Researcher: An arginine near the end of the target's chain sits at the centre of this site, with several nanobody loops against it. The target is a DUF427 domain-containing protein from Aurantimonadaceae: MSDERTAQIRERITIEPAPRTVTATFEGATLARSGKALLLKERGHDPVFYLPKEDVEMALMTPTDRHTTCPWKGEARYWSIRDGEKTADNAVWAYDTPHDGVGEIAGHVAFDRRFVEVAETD

The starting nanobody, numbered sequentially along its chain, is: EVQLVESGGGLVQPGGSLRLSCTASGMDFSNSLMGWYRQAPGNQRELAATIFILGRTKYADSVKGRFTISRDKNTVYLQMNSLKPEDTAVYYCHLLTLDEFPEFPSYWGQGTQVTVSS

Modelled complex:
């Protein structure tokens, strides 16, 4: 990726360490708790927390065939959440090979806040 | 075009009740998170109540037991009972709906004033 493209991405997107611990909860079940979350801010979008996969209960998640391509972040792959009878389809995503301008989110996942409560704690 | 129309605010004595409503139009919002935030003068906007797509609710500690959020199709309601002067704020309808992850921002109403004073 060219230096010009990387600069364009960094003008649109900023990524910073989250100042507090971040938790993700689905229908009362804890999916993740991380002191190493990242806060991604993108022009025209709400901020999104990205949590390291090692801090996520991946046993509650099933990979899916959904893929989407963001011109700024790269290709996203998805998981569904299953906790007993409750499911949230494609409610978790990751950019496993993000563009150079947002390389920090490699190894991290984000959650669909329509299903998943994502909150900062002490 | 998404539009949020809020109603139900006003002036009420301590201990009174109000019911806020917010109707969303311009697309199908059945797959949306809906909620209410509030902002008192000099403070940051804070969550009062939210209802997740599967029906689970969350409340700020300061309103638990007094406020009830509910929804019906494209309309979200906030029933506010046992109102206190500290509930005085502008209340904003909040809607999160995604067509493509994570491509769209939240939508906000223009706000409705709630004033609790004797």
């Amino acid at each position: 990726m060219s230096d010009e493209r990387t600069a364009q991405i960094r003008e649109r997107i900023t990524i910073e360490p989250a100042p507090r611990t971040v938790t993700a909860t689905f229908e009362g079940a804890t999916l993740a708790r991380s002191g190493k979350a990242l806060l991604l801010k993108e022009r025209g979008h709400d901020p999104v927390f990205y949590l390291p996969k090692e801090d996520v209960e991946m046993a509650l998640m099933t990979p899916t065939d959904r893929h989407t391509t963001c011109p700024w972040k790269g290709e996203a792959r998805y998981w569904s959440i299953r906790d007993g009878e409750k499911t949230a389809d494609n409610a978790v995503w990751a950019y496993d090979t993000p563009h150079d301008g947002v390389g920090e989110i490699a190894g991290h996942v984000a959650f669909d806040r329509r299903f998943v409560e994502v909150a900062e704690t002490d | 075009e998404v539009q949020l129309v809020e109603s139900g605010g006003g002036l009420v004595q301590p201990g009174g009740s109000l019911r806020l409503s917010c109707t969303a139009s311009g697309m199908d919002f059945s797959n949306s998170l809906m909620g209410w935030y509030r902002q008192a003068p000099g403070n940051q906007r804070e969550l009062a109540a939210t209802i997740f797509i599967l029906g689970r609710t969350k409340y700020a500690d300061s309103v638990k037991g007094r406020f009830t959020i509910s929804r019906d199709k494209n309309t979200v309601y906030l029933q506010m009972n046992s109102l206190k002067p500290e509930d005085t704020a502008v209340y904003y309808c909040h809607l999160l709906t995604l067509d493509e992850f994570p491509e769209f921002p939240s939508y906000w109403g223009q706000g409705t004033q709630v004033t609790v004073s004797s």

How does it meet that arginine, Arg114?

Modeller: Every structure and outcome here is computed rather than measured. The binder's Asn31 and Ile53 hydrogen-bond to Arg114, Ile53 backbone to backbone, while its Leu33 and Leu96 rest against it. CDR2 also covers the target's Phe26, Glu27, Phe115 and Glu117, and CDR3 reaches its Asp46 and Trp93.

Researcher: That is our working design for the first round. The binder's Ser32 in CDR1 grazes Arg114, and Phe104 in CDR3 grazes the target's His45. Is binding enhanced by Ser32→Trp/Phe104→Asn?

Modeller: No, it is predicted to be greatly diminished. No reliable pose emerges. Tryptophan may crowd a small position, or the loop may need its phenyl ring, but such faint contacts explain little.

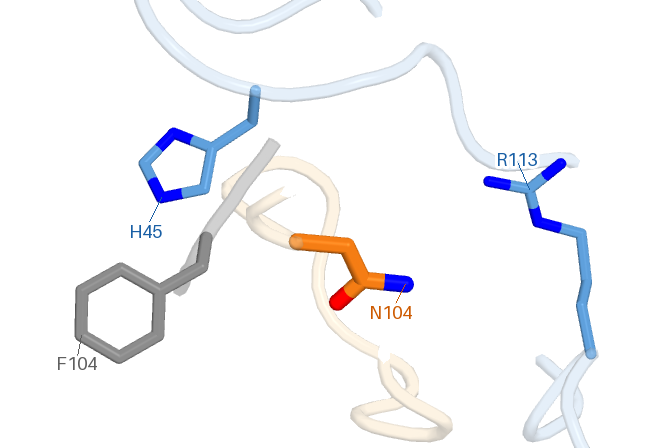
Phe104→Asn overlaid on the earlier pose near His45 and Arg113, with the old side chain gray, the new one orange and target residues blue. These views use one predicted model apiece and draw its polar contacts as dashes; the text goes by what most predictions agree on, which may be fewer bonds.

Researcher: The binder's Leu33 lies against Arg114, and its Pro102 against Trp93. Assess whether Leu33→Asp/Pro102→Phe damages binding.

Modeller: It does; predicted binding suffers badly, and the nanobody's placement becomes uncertain. Aspartate could pair with arginine in principle, but it gives up leucine's nonpolar surface. Either replacement could be responsible.

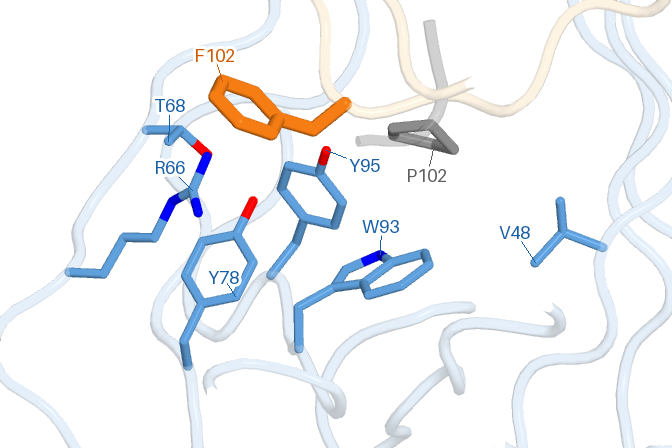
Pro102→Phe beside the target's Tyr78, Trp93 and Tyr95.

Researcher: Leu33 again, on Arg114, with the binder's Phe101, which has no consistent partner. Does Leu33→Ile/Phe101→Ile represent an improvement?

Modeller: No, a large predicted regression, without a dependable pose. Isoleucine branches nearer the backbone than leucine, so shape may matter at 33, though Phe101 changes too.

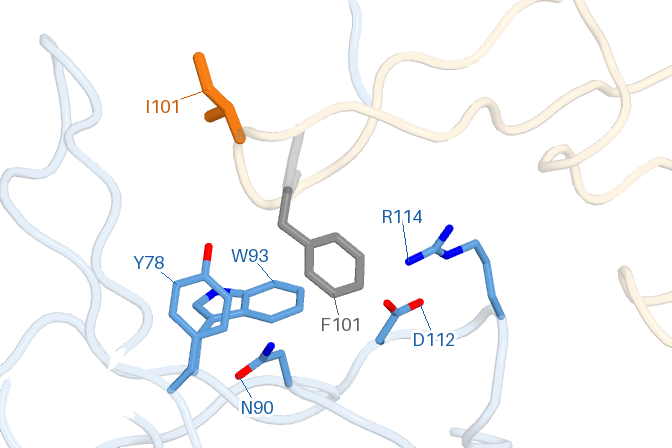
Phe101→Ile with the target's Trp93, Asp112 and Arg114.

Researcher: In CDR2, Phe52 leans on the target's Glu117; in CDR3, Leu96 meets its Arg113 and Arg114. Should Phe52→Leu/Leu96→Val go into affinity maturation?

Modeller: No; it seems to undermine predicted binding severely. The complex has no convincing arrangement. Both side chains shrink, perhaps leaving gaps along this stretch of the target.

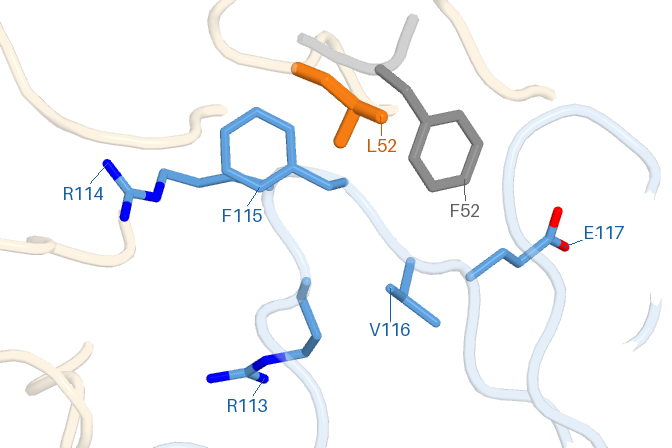
Phe52→Leu beside target residues Arg113 to Glu117.

Researcher: Take the same two residues, facing Glu117 and those arginines. Is binding enhanced by Phe52→Tyr/Leu96→Arg?

Modeller: No, the prediction is sharply diminished, with no trustworthy pose. Arg96 would bring positive charge up to the target's arginines, so repulsion is plausible, but the tyrosine isn't cleared.

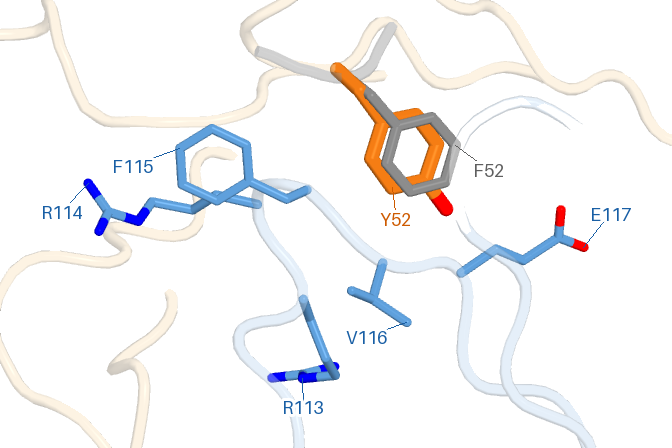
Phe52→Tyr overlaid on the earlier pose, by target residues Arg113 to Glu117.

Researcher: Phe52 touches Glu117, while the binder's Leu98 just brushes the target's Asp112 and Arg114. Assess whether Phe52→Leu/Leu98→Ala damages binding.

Modeller: It does; modelled binding suffers heavily and the pose is unresolved. Leu52 has now appeared in both of its pairings with this result, which suggests the ring matters without proving it.

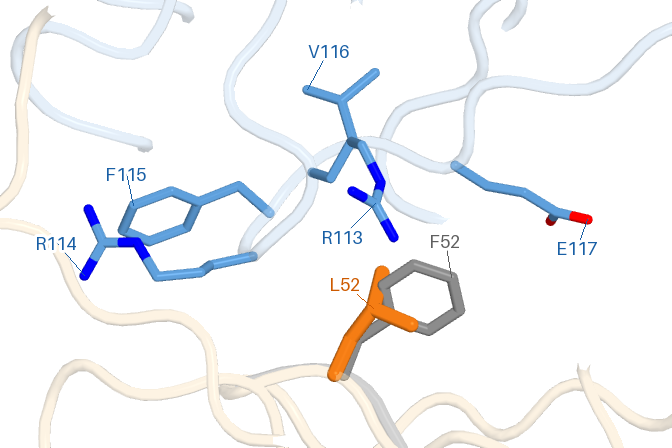
Phe52→Leu near the target's Arg114, Phe115 and Glu117.

Researcher: The binder's Leu54 nestles against the target's Phe26, Glu27 and Phe115, and Leu96 against Arg113 and Arg114. Is Leu54→Val/Leu96→Met an improvement?

Modeller: No, a steep predicted regression, with no clear docking position. Valine may be too short for that aromatic patch, and flexible methionine may fit less snugly than leucine.

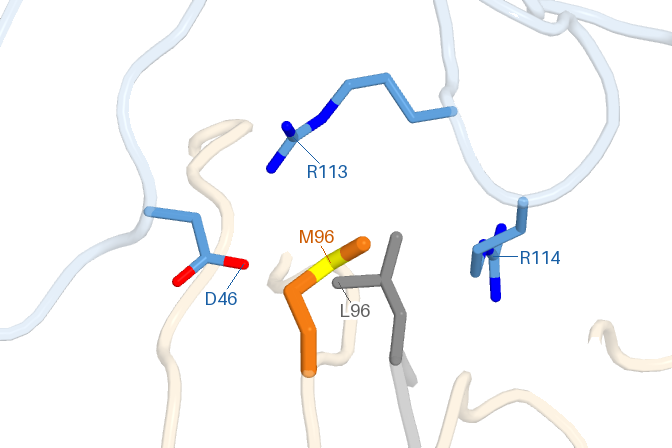
Leu96→Met with the target's Asp46, Arg113 and Arg114.

Researcher: CDR2's Arg56 rests on the target's Glu27, and Leu96 on the arginine pair. Should Arg56→Thr/Leu96→Val go forward?

Modeller: No; it seems to undermine predicted binding, plainly but less drastically. Thr56 hydrogen-bonds to Glu27, while Val96 keeps Arg113 and loses Arg114. Shorter reach or the lost positive charge could be the cost. Since a pose survives with Val96, Leu52 looks more suspect in their earlier pairing.

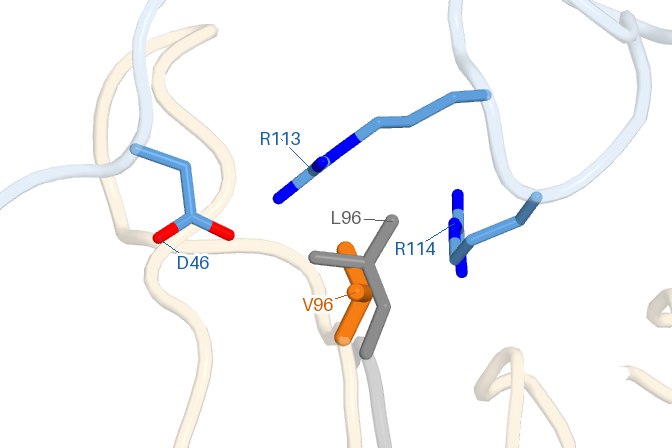
Leu96→Val facing the target's Asp46, Arg113 and Arg114.

Researcher: The binder's Ile53 bonds to Arg114's backbone and touches Arg114 and Phe115; its Lys58 forms a salt bridge with Glu117. Is binding enhanced by Ile53→Asp/Lys58→Gln?

Modeller: No, it is expected to be much diminished, and no credible pose remains. Charge enters a nonpolar contact just as a salt bridge is removed; either could be costly.

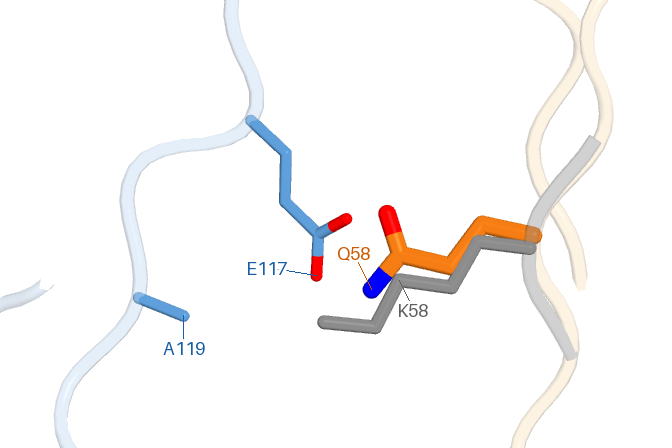
Lys58→Gln overlaid on the earlier pose, near the target's Glu117 and Ala119.

Researcher: Ile53 again, on Arg114 and Phe115, with Pro102, on Trp93. Assess whether Ile53→Leu/Pro102→Leu damages binding.

Modeller: It doesn't; predicted binding improves greatly, and this becomes the working design. Leu53 keeps the old contacts, while Leu102 spreads across the target's Tyr78, Trp93 and Tyr95. Elsewhere in CDR3, Leu98 reaches Trp93, Phe101 gains a backbone hydrogen bond to the target's Lys73, and Phe104 pairs backbones with Asp46. Leucine probably fills the aromatic patch and lets the loop settle, though Leu53 may contribute.

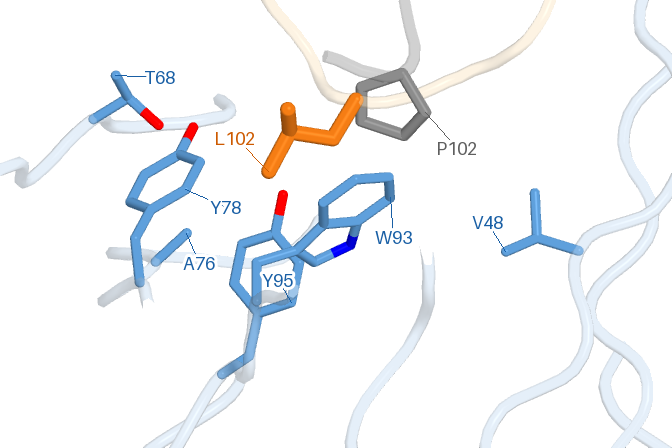
Pro102→Leu among the target's Tyr78, Trp93 and Tyr95.

Researcher: Now the binder's Phe52 touches Phe115 and Glu117, and its Leu98 touches Trp93 and Arg114. Does Phe52→Glu/Leu98→Glu represent an improvement?

Modeller: No, a major predicted regression, with the placement in doubt. Both nonpolar contacts become charged, and Glu52 would probably repel the target's Glu117.

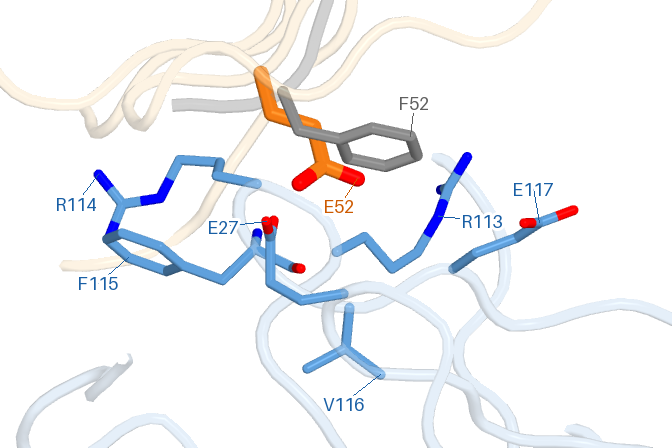
Phe52→Glu overlaid on the earlier pose, near the target's Arg114, Phe115 and Glu117.

Researcher: From those same contacts, Phe52 on Phe115 and Glu117 and Leu98 on Trp93 and Arg114, should Phe52→Tyr/Leu98→Pro go into maturation?

Modeller: No; it seems to undermine modelled binding greatly. Tyr52 keeps its partners and adds Arg114, and the binder's Asp99 bonds to His45. But Pro98 and Leu102 both lose Trp93, and the backbone bonds to Lys73 and Asp46 vanish. With the losses all in CDR3, I suspect proline distorts that loop.

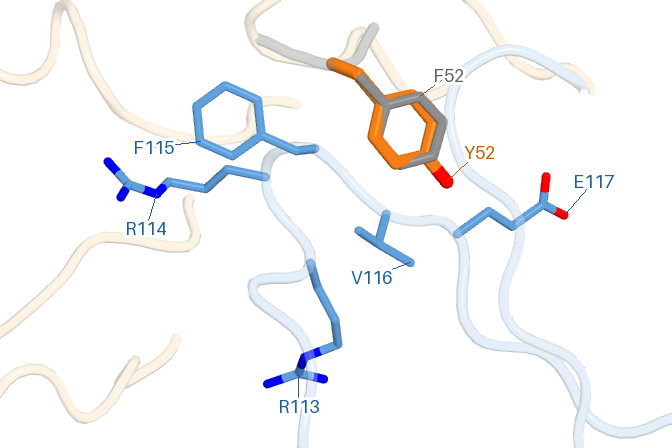
Phe52→Tyr alongside target residues Arg113 to Glu117.

Researcher: Ser32 still only grazes Arg114. The binder's Phe101 now lies on the target's Cys70 and Pro71, with its backbone bonded to Lys73. Is binding enhanced by Ser32→Ala/Phe101→His?

Modeller: Yes, clearly enhanced in the prediction, so both join the working design. The contacts stay the same and don't explain the gain. Histidine may suit a partly exposed spot, or alanine may steady CDR1.

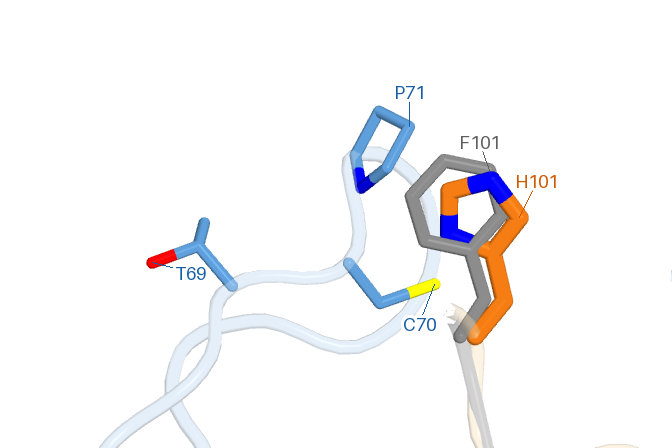
Phe101→His by the target's Thr69, Cys70 and Pro71.

Researcher: The binder's Asn31 makes a backbone hydrogen bond to Arg114, and His101 meets Cys70, Pro71 and Lys73. Assess whether Asn31→Gln/His101→Trp damages binding.

Modeller: It doesn't; predicted binding is stable, and the working design stays as it is. Both hydrogen bonds persist, and Trp101 also reaches the target's Thr69. Bonds involving backbone can outlast a side-chain change, which may explain the tolerance.

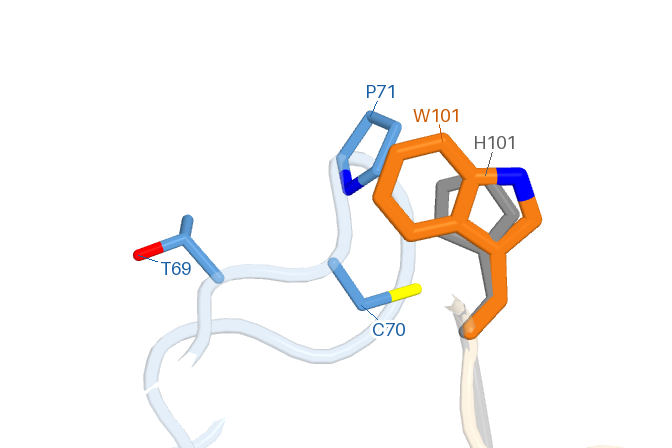
His101→Trp by the target's Thr69, Cys70 and Pro71.

Researcher: CDR3's Asp99 skims His45, and Leu102 sits among Tyr78, Trp93 and Tyr95. Is Asp99→Gln/Leu102→Asp an improvement?

Modeller: No, a large predicted regression. Gln99 has no lasting partner. Asp102 gains a salt bridge to Lys73 and a hydrogen bond to Tyr95, but leaves Tyr78. His101 shifts toward the target's Thr68, losing Pro71 and Lys73, and Leu98 loses Trp93. The new polar bonds apparently cannot repay the lost packing.

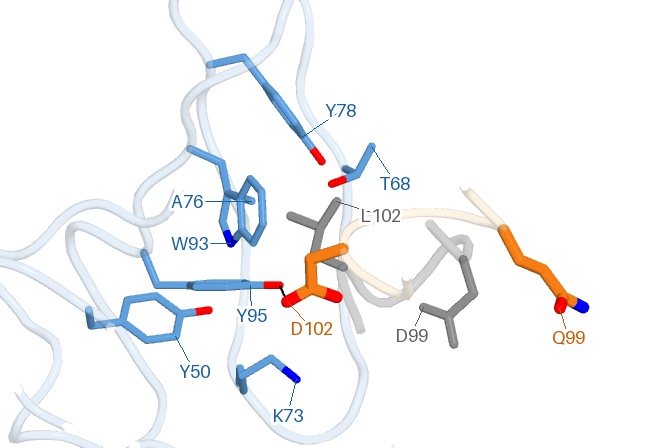
Leu102→Asp and Asp99→Gln, with the target's Lys73, Tyr78, Trp93 and Tyr95.

Researcher: Phe52 rests on Phe115 and Glu117, and Leu102 on that aromatic patch. Should Phe52→Thr/Leu102→Ile go forward?

Modeller: No; it seems to undermine predicted binding drastically, leaving no well-defined complex. Every non-aromatic residue tried at 52 has coincided with a lost pose, though never as a lone replacement.

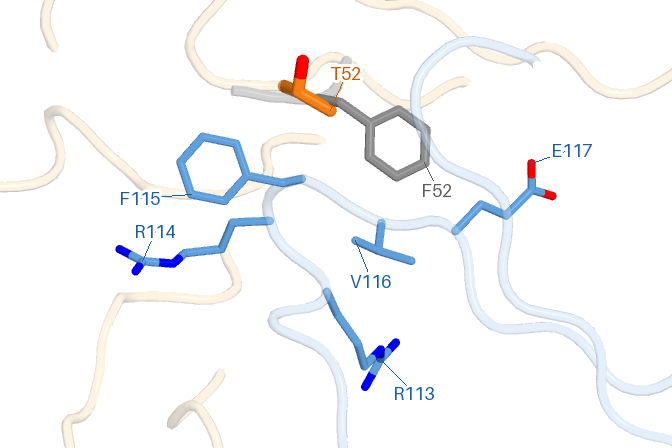
Phe52→Thr overlaid on the earlier pose, by target residues Arg113 to Glu117.

Researcher: The binder's Glu103 forms a salt bridge with Lys73 but sits close to the target's Glu42. Both it and Pro105 touch His45. Is binding enhanced by Glu103→Ser/Pro105→Ile?

Modeller: Yes, the prediction is clearly enhanced, and the working design takes both. Ser103 hydrogen-bonds to Glu42, and both new residues keep His45. Trading repulsion for a hydrogen bond plausibly outweighs the lost salt bridge, although Ile105 may share the credit.

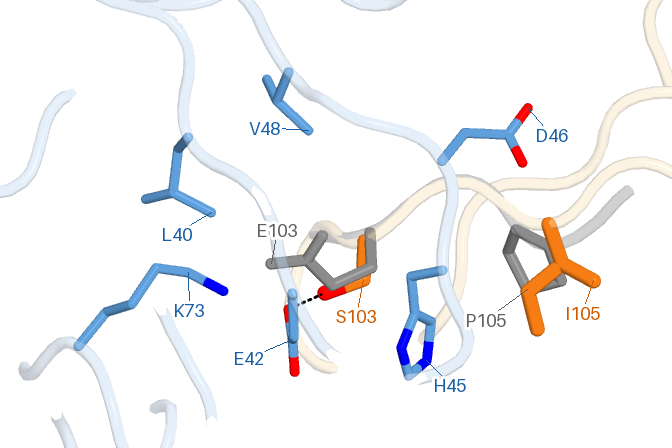
Glu103→Ser and Pro105→Ile near the target's Glu42, His45 and Lys73.

Researcher: Leu102 covers Tyr78, Trp93 and Tyr95. The binder's Phe104 pairs backbones with Asp46 and touches the target's Val48, Trp93, Asp112 and Arg113. Assess whether Leu102→Ile/Phe104→Leu damages binding.

Modeller: It does; predicted binding plainly suffers. Ile102 keeps only Trp93. Leu104 holds the backbone bond but loses Trp93 and Asp112. His101 also releases Lys73, though the binder's Ser106 gains a backbone bond to Asp46. Both replacements remain hydrophobic, so shape and reach are the likely issue.

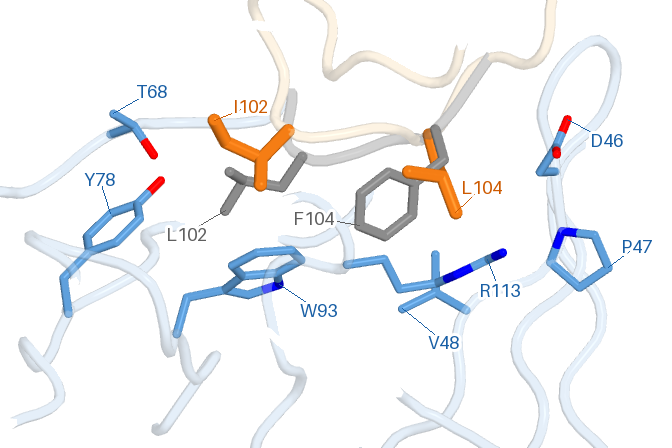
Phe104→Leu and Leu102→Ile with the target's Asp46, Val48, Tyr78 and Trp93.

Researcher: Leu54 contacts Phe26, Glu27 and Phe115, and Leu98 spans Trp93 and Arg114. Does Leu54→Ile/Leu98→Pro represent an improvement?

Modeller: No, a severe predicted regression. Ile54 keeps its partners, but Pro98 loses Trp93, and Phe104 comes away from Val48 and Arg113. New contacts from the binder's Asp99 to His45, His101 to Thr69 and Ser106 to Asp46 don't compensate. Again proline seems to rearrange CDR3.

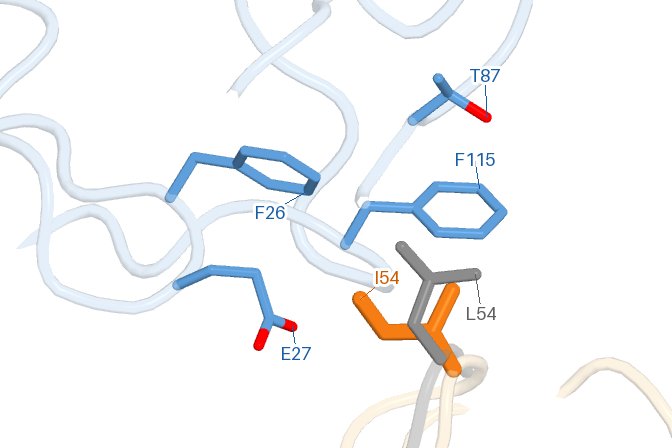
Leu54→Ile beside the target's Phe26, Glu27 and Phe115.

Researcher: Which design comes out best overall?

Modeller: The one carrying Ser32→Ala/Ile53→Leu/Phe101→His/Pro102→Leu/Glu103→Ser/Pro105→Ile. It has a confidently modelled interface and far better predicted binding than the start: EVQLVESGGGLVQPGGSLRLSCTASGMDFSNALMGWYRQAPGNQRELAATIFLLGRTKYADSVKGRFTISRDKNTVYLQMNSLKPEDTAVYYCHLLTLDEHLSFISYWGQGTQVTVSS

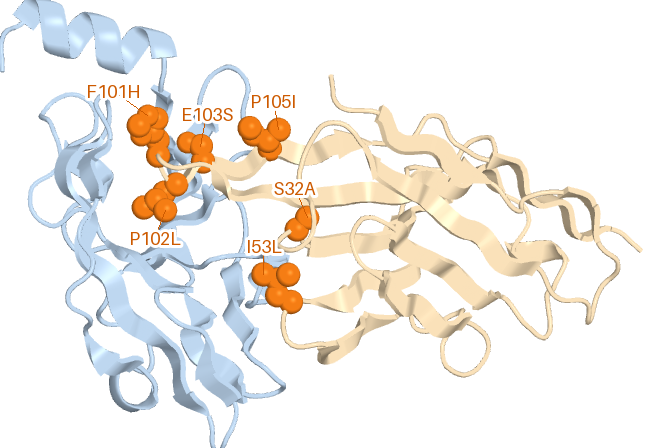
The final complex, with the target pale blue, the binder pale orange and side chains differing from the start as orange spheres.

Researcher: What does this target want from a binder?

Modeller: Replacements came in pairs, so individual preferences are inferences. Along the target's Arg113 to Glu117, the predictions favor leucines at binder positions 33, 53 and 96, phenylalanine at 52, and Lys58 opposite Glu117, with hydrogen bonds from 31 and 53 holding Arg114. Leu54 suits the patch between Phe26 and Phe115.

Around the target's Trp93, they favor Leu98, Leu102 and Phe104, with CDR3's backbone bonded to Asp46 and Lys73. Position 101 accepts histidine or tryptophan, and a small, neutral hydrogen-bonding residue at 103 suits Glu42. Alanine at 32 and isoleucine at 105 accompany predicted gains.

They disfavor charge at the nonpolar contacts, like charges facing each other, losing the ring at 52 or 104, and proline at 98. Even swapping leucine for isoleucine deserves caution, because this surface appears to select for shape as well as hydrophobicity.